What makes a nanobody fit a shallow, greasy patch on a DUF4286 family protein

The target is a DUF4286 family protein from Alphaproteobacteria, and the sequence here may be only one domain of it: MAEYKLLVLSNPVDGQDEEFNHWYDTVHLPDVLAVDGVVGAERFRLLSGDRWRYLAIYSLECDDPASVEAELMARAGTERMQMSAAFNLSDFFMGSAQSLAPYRPA
The binder is a nanobody, a single antibody domain of 117 residues, and it starts as: EVQLVESGGGLVQPGGSLRLSCAASGGSISTFIVGWFRQAPGKEREFVAAILSKGGITAYADSVKGRFTISADNSKNTAYLQMNSLKPEDTAVYYCAKFWSSSWDDWGQGTLVTVSS

Predicted structure:
């Protein structure tokens, strides 16, 4: 079992930031954390760039991050993971990453 | 591994309507996001519309909002793009694709839509 990060870059539908963030924080994060292998989450508002406004970083402990991604996609839109109309499907990114080793001062 | 096949393209006059189909095999459209993209000659491929058929969540490019409607029929494993009030600017090859984890993939071969007087 190894440690991974799952990164989601996304946007609200224009003018719907409040609904997007409320849904994300109160409905979506709990649903994502209910997926086996998801052990933590933190959300960020991006301060630079103009393509995506929000980032979610999930900490994974699992054998295969692709299986976690597949489970997320299988649940999305179902009762187990209700999606918001404020989530803009037109431009988002979801991908996992493996740590290459933490860098620390000599 | 999912195969997507577009159909329904053709020549239509400005103001006309056309319905495109995206038939899937090798997987159920209920398990992924289906999107429509288009590419005019000399231009980059651009997003048109997407649907998460579970939950009925949709998205549209600003240029097509109010004129195009994406839908899905899970029993036929097919997504549709209803295009109304067509304009010459809508002339393009239209592609469907699926979203799987990080990117759009399994692109169809495309269907040509020509809007001209």
């Amino acid at each position: 079992m190894a440690e991974y990060k799952l990164l989601v870059l996304s946007n609200p539908v224009d003018g719907q930031d409040e609904e997007f963030n409320h849904w994300y924080d109160t409905v979506h994060l709990p649903d994502v954390l209910a997926v086996d292998g998801v052990v933590g989450a933190e959300r960020f508002r991006l301060l630079s760039g103009d393509r995506w406004r929000y980032l979610a970083i999930y900490s994974l402990e699992c054998d295969d991050p692709a299986s976690v991604e597949a489970e997320l996609m299988a649940r999305a839109g179902t009762e187990r993971m209700q999606m918001s109309a404020a989530f803009n499907l037109s431009d988002f990114f979801m991908g996992s990453a493996q740590s290459l080793a933490p860098y620390r001062p000599a | 591994e999912v195969q997507l096949v577009e159909s329904g393209g053709g020549l239509v006059q400005p103001g006309g309507s056309l319905r495109l189909s995206c038939a899937a095999s090798g997987g159920s459209i209920s398990t992924f996001i289906v999107g429509w993209f288009r590419q005019a000659p000399g231009k980059e491929r651009e997003f048109v519309a997407a649907i998460l058929s579970k939950g009925g969540i949709t998205a549209y490019a600003d240029s097509v909002k109010g004129r195009f409607t994406i839908s899905a029929d899970n029993s036929k494993n097919t997504a549709y793009l209803q295009m109304n009030s067509l304009k010459p600017e809508d002339t393009a090859v239209y592609y469907c694709a699926k979203f799987w984890s990080s990117s759009w993939d399994d692109w169809g071969q495309g269907t040509l839509v020509t809007v001209s007087s």

Residues are counted straight along each chain, not by an antibody numbering scheme. Every structure and every effect on binding described here is computed; none has been measured.

The site on the target is mostly nonpolar. A helix supplies Glu69, Leu72, Met73 and Ala74. Loops supply Ala76, Gly77, Thr78, Met83, Ser84, Ala85, Leu89, Ser90 and Phe92, and strands add Phe93 and Met94. The binder meets this surface with all three of its variable loops. In the first loop, its Ile33 rests on the target's Met73 and Phe92. In the second, Leu52 sits against Ala76 and Met83, Lys54 reaches the backbone of Ala74 and lies along Gly77 and Thr78, and Ile57 and Ala59 cover Leu89. In the third, Phe99 meets Phe92, Trp100 meets Ala70, and Ser102 touches Phe93 and pairs backbone to backbone with Met94. Phe47, from the framework, leans on Ser90.

Each round makes one or more replacements in the running best, which at first is the starting design. Try to guess each answer before reading on.

How would replacing leucine 52 to tyrosine change the interaction with the target? Leu52 is in the binder's second loop, with its side chain against the target's Ala76 and Met83. The prediction is that the change would weaken the interaction, and by a large margin, so leucine stays. The model gives no reliable placement for Tyr52, so there are no new contacts to read. A plausible reason is size: the tyrosine ring is much bulkier than the side chain it replaces.

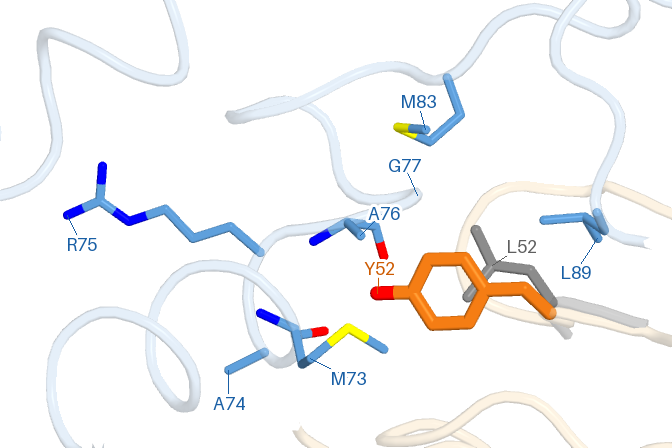
Leucine 52 to tyrosine, laid onto the earlier design's pose, near the target's Ala76, Gly77, Met83 and Leu89; the old side chain is gray, the new one orange and the target's residues blue. Only one of the repeated predictions is pictured each time, with dashes for its possible hydrogen bonds; a bond that most other predictions lack is treated as absent in the text.

True or false: serine 101 to threonine would boost the binder's affinity for the target. Ser101 is in the third loop, where it only grazes the target's Glu69 and Met94. True, predicted affinity goes up, and Thr101 is carried forward. In the model, Thr101 now rests on Met94 and pairs with it backbone to backbone, while the binder's Lys54 gains a side-chain hydrogen bond to the backbone of Met73. Threonine's extra methyl group probably helps by offering the methionine a little more nonpolar surface.

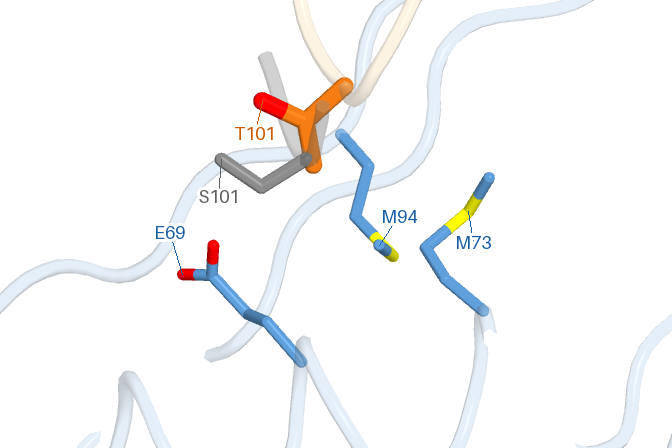
Serine 101 to threonine, with the target's Glu69, Met73 and Met94.

Where does a variant with three replacements land relative to the running best: isoleucine 33 to asparagine, phenylalanine 99 to leucine, and serine 102 to valine? In the running best, Ile33 and Phe99 both rest on the target's Phe92, and Ser102 touches Phe93. The variant is predicted to land far below it, and none of the three is kept. No trustworthy pose emerges for any of the new residues. Asparagine does put a polar group where a greasy one met an aromatic ring, but the three changes came together, so the loss can't be pinned on any one of them.

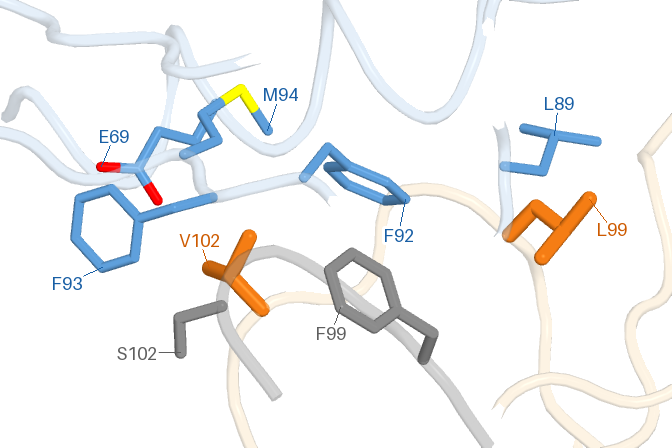
Serine 102 to valine and phenylalanine 99 to leucine, with the target's Glu69, Leu89, Phe92, Phe93 and Met94.

Is the variant with phenylalanine 99 to lysine predicted to bind the target more strongly? Phe99, in the third loop, lies against the target's Phe92. No, it appears comparable, and phenylalanine stays for now. Lys99 still lies along Phe92 and adds a side-chain hydrogen bond to that residue's backbone, while the binder's Ile57 picks up Ser84 and Ala85. The new hydrogen bond may roughly repay the loss of the aromatic ring.

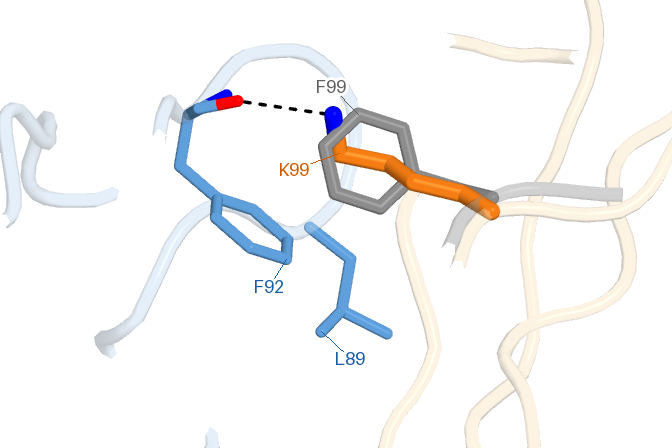
Phenylalanine 99 to lysine, with the target's Leu89 and Phe92.

What is the expected affinity change when leucine 52 to tyrosine is tried again, now beside Thr101? Leu52 still sits on the target's Ala76. A large decrease is predicted, and leucine is kept. This time Tyr52 can be placed: it rests on Met73 and its side chain bonds to that residue's backbone. But the whole pose shifts. Ile33 now meets Leu89 and Trp104 meets Ser90, while Lys54 loses its hydrogen bonds to the backbones of Met73 and Ala74 and its hold on Gly77. The larger ring probably can't be housed without disturbing its neighbors.

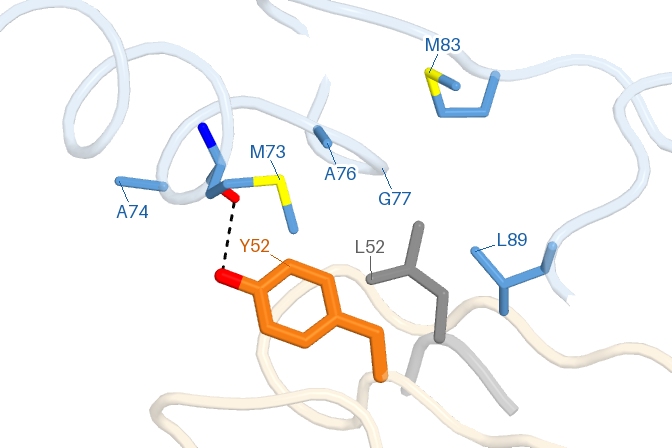
Leucine 52 to tyrosine in the Thr101 background, with the target's Met73, Ala74, Ala76, Gly77, Met83 and Leu89.

Would a variant with leucine 52 to alanine outcompete the running best for the target? This goes the other way in size, trimming the side chain that rests on the target's Ala76. Plausibly it would lose, and the predicted gap is large; leucine remains. The model doesn't settle on a dependable position for Ala52. Alanine is likely too short to cover the nonpolar surface that leucine reaches.

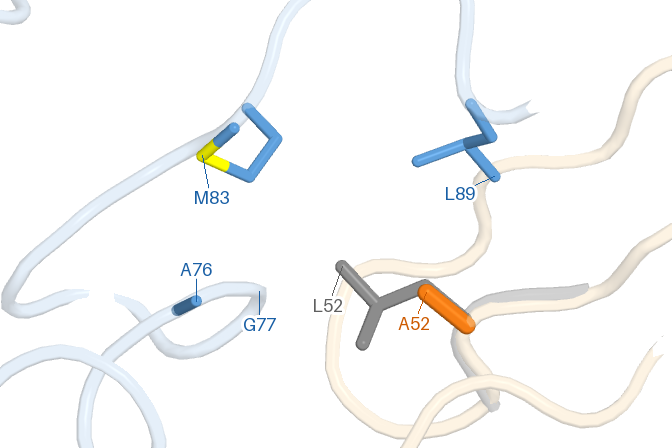
Leucine 52 to alanine, laid onto the earlier design's pose, with the target's Ala76, Gly77, Met83 and Leu89.

How would leucine 52 to threonine change the interaction? The residue being replaced is the same one, still seated on the target's Ala76. The prediction is again a much weaker interaction, and the running best is unchanged. Thr52 has no dependable placement either. Threonine is smaller than leucine and carries a hydroxyl group, both probably poor trades on a greasy surface.

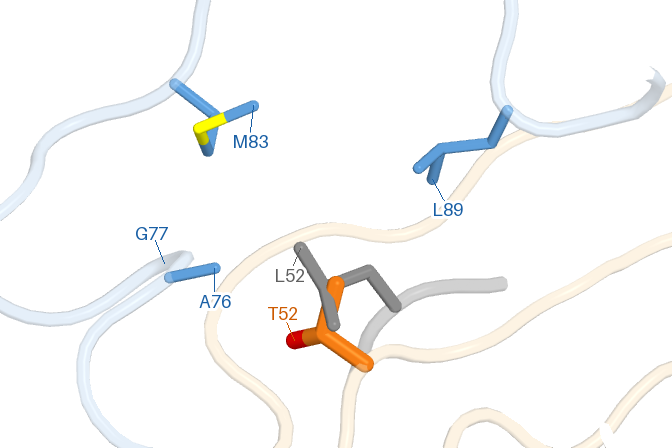
Leucine 52 to threonine, with the target's Ala76, Gly77, Met83 and Leu89.

True or false: serine 28 to threonine, phenylalanine 99 to lysine and serine 102 to glycine, made together, would boost affinity for the target. Ser28, in the first loop, has no steady contact with the target; Phe99 rests on Phe92, and Ser102 on Phe93. True, predicted affinity goes up, and all three are carried forward. Lys99 bonds through its side chain to the backbone of Phe92 and lies along it. Gly102 pairs backbone to backbone with Met94, a pairing that Thr101 gives up. Trp100 leaves Ala70 for Leu72 and Met94, and its side chain bonds to the backbone of Glu69. Thr28 still has no steady contact. Lysine 99 alone had looked level, but the gain can't be divided among the three.

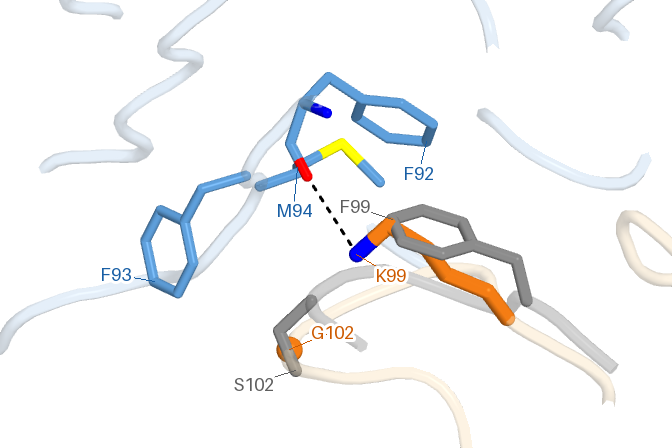
Serine 102 to glycine and phenylalanine 99 to lysine, with the target's Phe92, Phe93 and Met94.

Where does a variant land that combines isoleucine 51 to glutamine, leucine 52 to isoleucine and isoleucine 57 to leucine? All three are in the second loop: Ile51 only brushes the target's Leu89, Leu52 rests on Ala76 and Met83, and Ile57 covers Met83 and Leu89. It is predicted to land below the running best, so none is kept. Ile52 now meets Leu89 instead, and Leu57 touches Ser84, Ala85 and Leu89, while Gln51 has no steady contact. Trp104 gains a side-chain bond to the backbone of Ser90, and Lys54 gains Thr78 but loses Gly77 and its bond to the backbone of Met73. Ile52's move away from Ala76 and Met83 may matter, though the mixture doesn't allow a firm assignment.

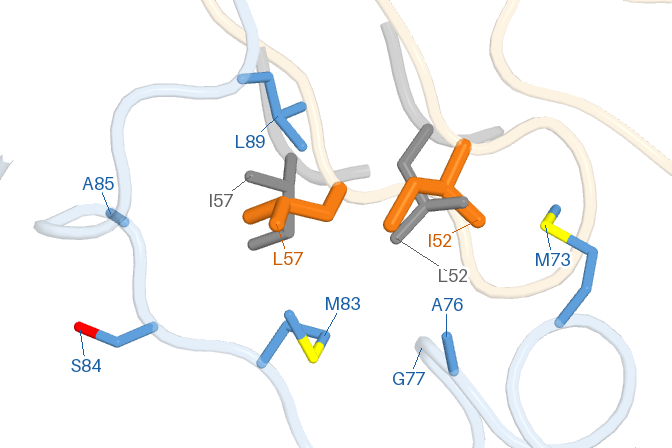
Leucine 52 to isoleucine and isoleucine 57 to leucine, with the target's Met73, Ala76, Gly77, Met83, Ser84, Ala85 and Leu89.

Is the variant with lysine 99 to leucine predicted to bind more strongly? Lys99 both lies on the target's Phe92 and bonds to its backbone. No, it appears to bind more weakly, and lysine stays. Leu99 still covers Phe92, but the hydrogen bond is gone, and the binder's Ala59 loses Leu89. Leucine has neither lysine's hydrogen-bonding group nor the aromatic ring of the original phenylalanine, which may be why it falls short.

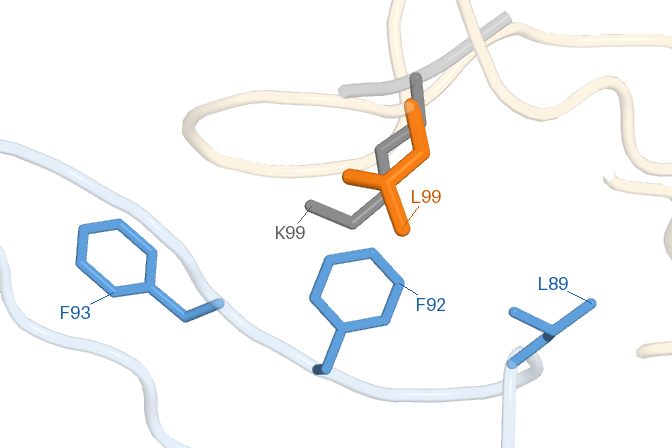
Lysine 99 to leucine, with the target's Leu89, Phe92 and Phe93.

What is the expected affinity change for phenylalanine 32 to tyrosine? Phe32, in the first loop, lies at the edge of the interface and just grazes the target's Met73. None to speak of is predicted, and phenylalanine is retained. Tyr32 sits more firmly on Met73, and Ile57 picks up Ala85. The two side chains differ by a single hydroxyl group, so a small effect is unsurprising.

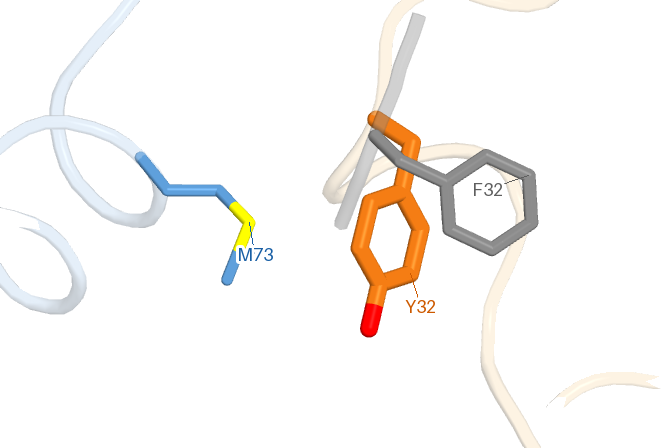
Phenylalanine 32 to tyrosine, with the target's Met73.

Would a variant with leucine 52 to glutamine outcompete the running best? Leu52 rests on the target's Ala76 and Met83. Plausibly it would lose, according to the prediction, and leucine holds its place. Gln52 bonds through its side chain to the backbone of Ala76 but no longer rests on either residue. Lys54 gains Thr78 yet loses its bond to the backbone of Met73, and the backbone pairing between the binder's Gly55 and the target's Gly77 disappears. One new polar contact probably doesn't repay the lost nonpolar cover.

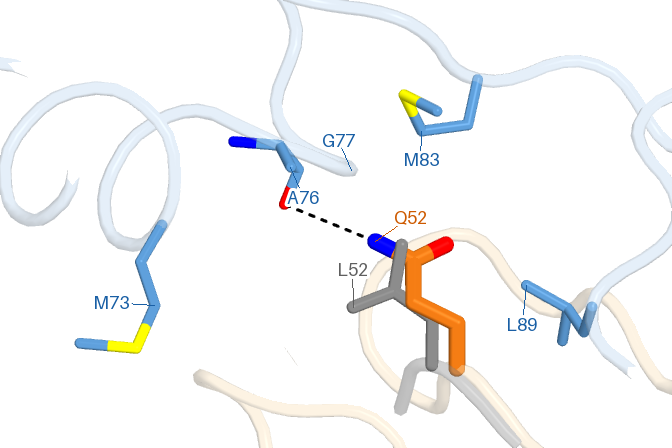
Leucine 52 to glutamine, with the target's Met73, Ala76, Gly77, Met83 and Leu89.

How would glycine 102 to alanine change the interaction? Gly102 pairs backbone to backbone with the target's Met94. The prediction is a much weaker interaction, so glycine stays. Ala102 touches Phe93 instead, and the pairing with Met94 passes back to Thr101. Trp100 loses Leu72 and its bond to the backbone of Glu69, and Ala59 loses Leu89. The only addition is a methyl group, which suggests that there is little room for a side chain here.

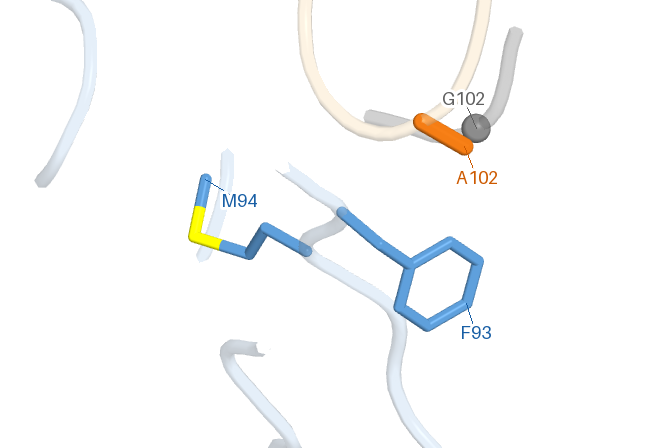
Glycine 102 to alanine, with the target's Phe93 and Met94.

True or false: glycine 55 to phenylalanine would boost affinity. Gly55, in the second loop, pairs backbone to backbone with the target's Gly77. False; predicted affinity goes down, and by a lot, so glycine is kept. No reliable pose is found for Phe55. A large ring where there was no side chain at all probably crowds this close approach.

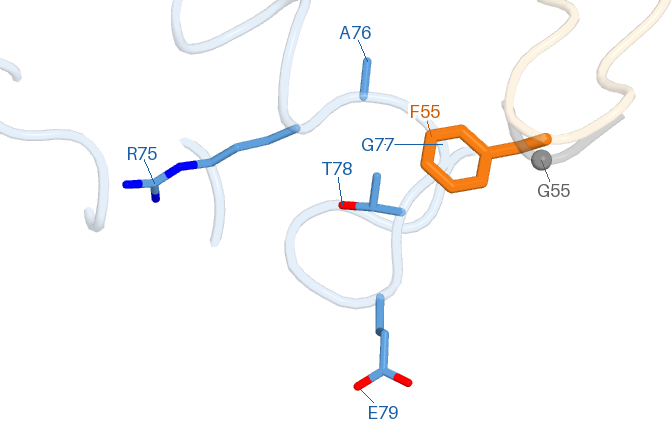
Glycine 55 to phenylalanine, laid onto the earlier design's pose, with the target's Arg75, Ala76, Gly77, Thr78 and Glu79.

Where does the variant with phenylalanine 32 to glycine land? Phe32 still does no more than graze the target's Met73. It is predicted to land above the running best, and Gly32 is carried forward. Gly32 has the same slight contact with Met73. Ile57 gains Ser84 and Ala85, but Lys54 loses its bond to the backbone of Met73, Gly55 its pairing with Gly77, and Ala59 its contact with Leu89. The contacts don't explain the improvement.

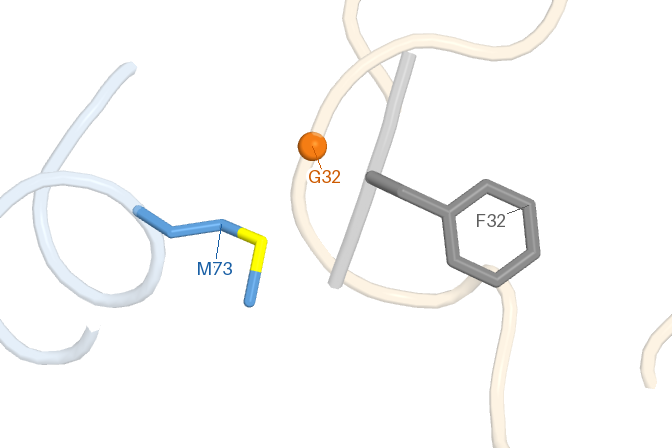
Phenylalanine 32 to glycine, with the target's Met73.

Is leucine 52 to tyrosine, tried in this newer background, predicted to bind more strongly? Leu52 rests on the target's Ala76 and Met83. No, it appears to bind much more weakly, and leucine stays. Tyr52 covers Met83 and Leu89, Ala50 also meets Leu89, and Trp104 bonds through its side chain to the backbone of Leu89. Ile57, however, loses its place on Leu89. The bulky ring may simply be taking over space that Ile57 used well.

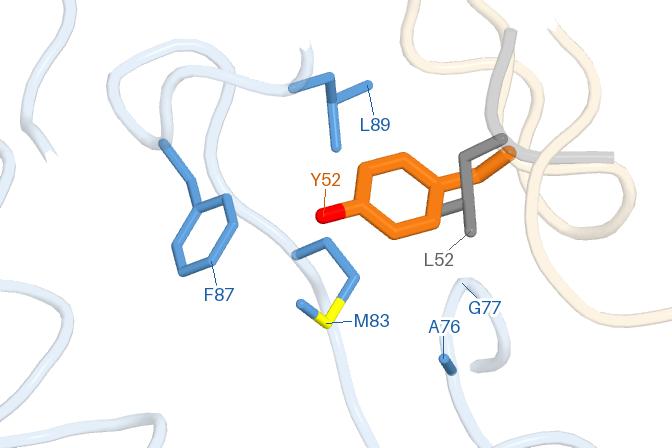
Leucine 52 to tyrosine in the Gly32 background, with the target's Ala76, Gly77, Met83, Phe87 and Leu89.

The overall best is therefore the design with Thr28, Gly32, Lys99, Thr101 and Gly102. It is predicted to bind far better than the starting design, and the model is confident in its interface. Its sequence is: EVQLVESGGGLVQPGGSLRLSCAASGGTISTGIVGWFRQAPGKEREFVAAILSKGGITAYADSVKGRFTISADNSKNTAYLQMNSLKPEDTAVYYCAKKWTGSWDDWGQGTLVTVSS

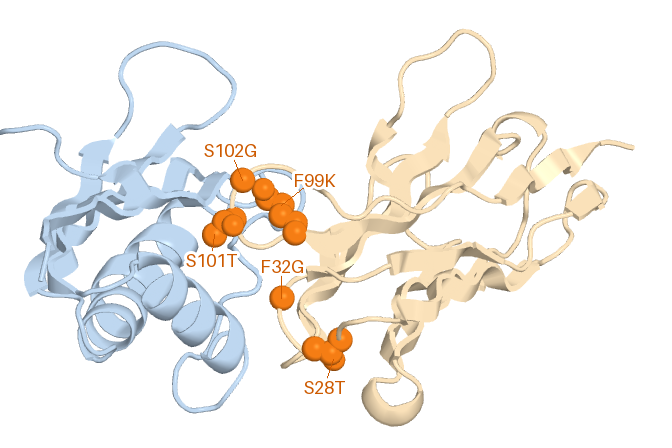
The whole final complex, with the target in pale blue, the binder in pale orange, and the side chains that differ from the start shown as orange spheres.

What, then, does this target want from a binder? Above all, the predictions favor leucine at position 52, against the target's Ala76 and Met83. Tyrosine, alanine, threonine and glutamine each fall short there on their own, and isoleucine does so in a group. The place seems to call for a nonpolar side chain of just that size and shape.

Around it, the predictions favor keeping isoleucine at 33 and 57, facing Phe92 and Leu89, though replacements there were tried only in company. Lys54, Trp100 and Phe47 hold steady contacts in the final model but were never varied, so their importance is inferred from the contacts alone.

In the third loop, position 99 favors a side chain that can cover Phe92 and also bond to its backbone. Lysine does both; phenylalanine looked equal to it in an earlier background, and leucine looked worse than lysine. Threonine is favored over serine at 101, beside Met94. Glycine is strongly favored over alanine at 102, where the binder's backbone comes close to Met94.

The things to avoid are bulk at 55 and 102, where the binder's backbone meets the target's, and polar or misshapen side chains at 52. At 32, glycine is favored over phenylalanine for reasons that the contacts don't show, and the value of threonine at 28 remains untested on its own.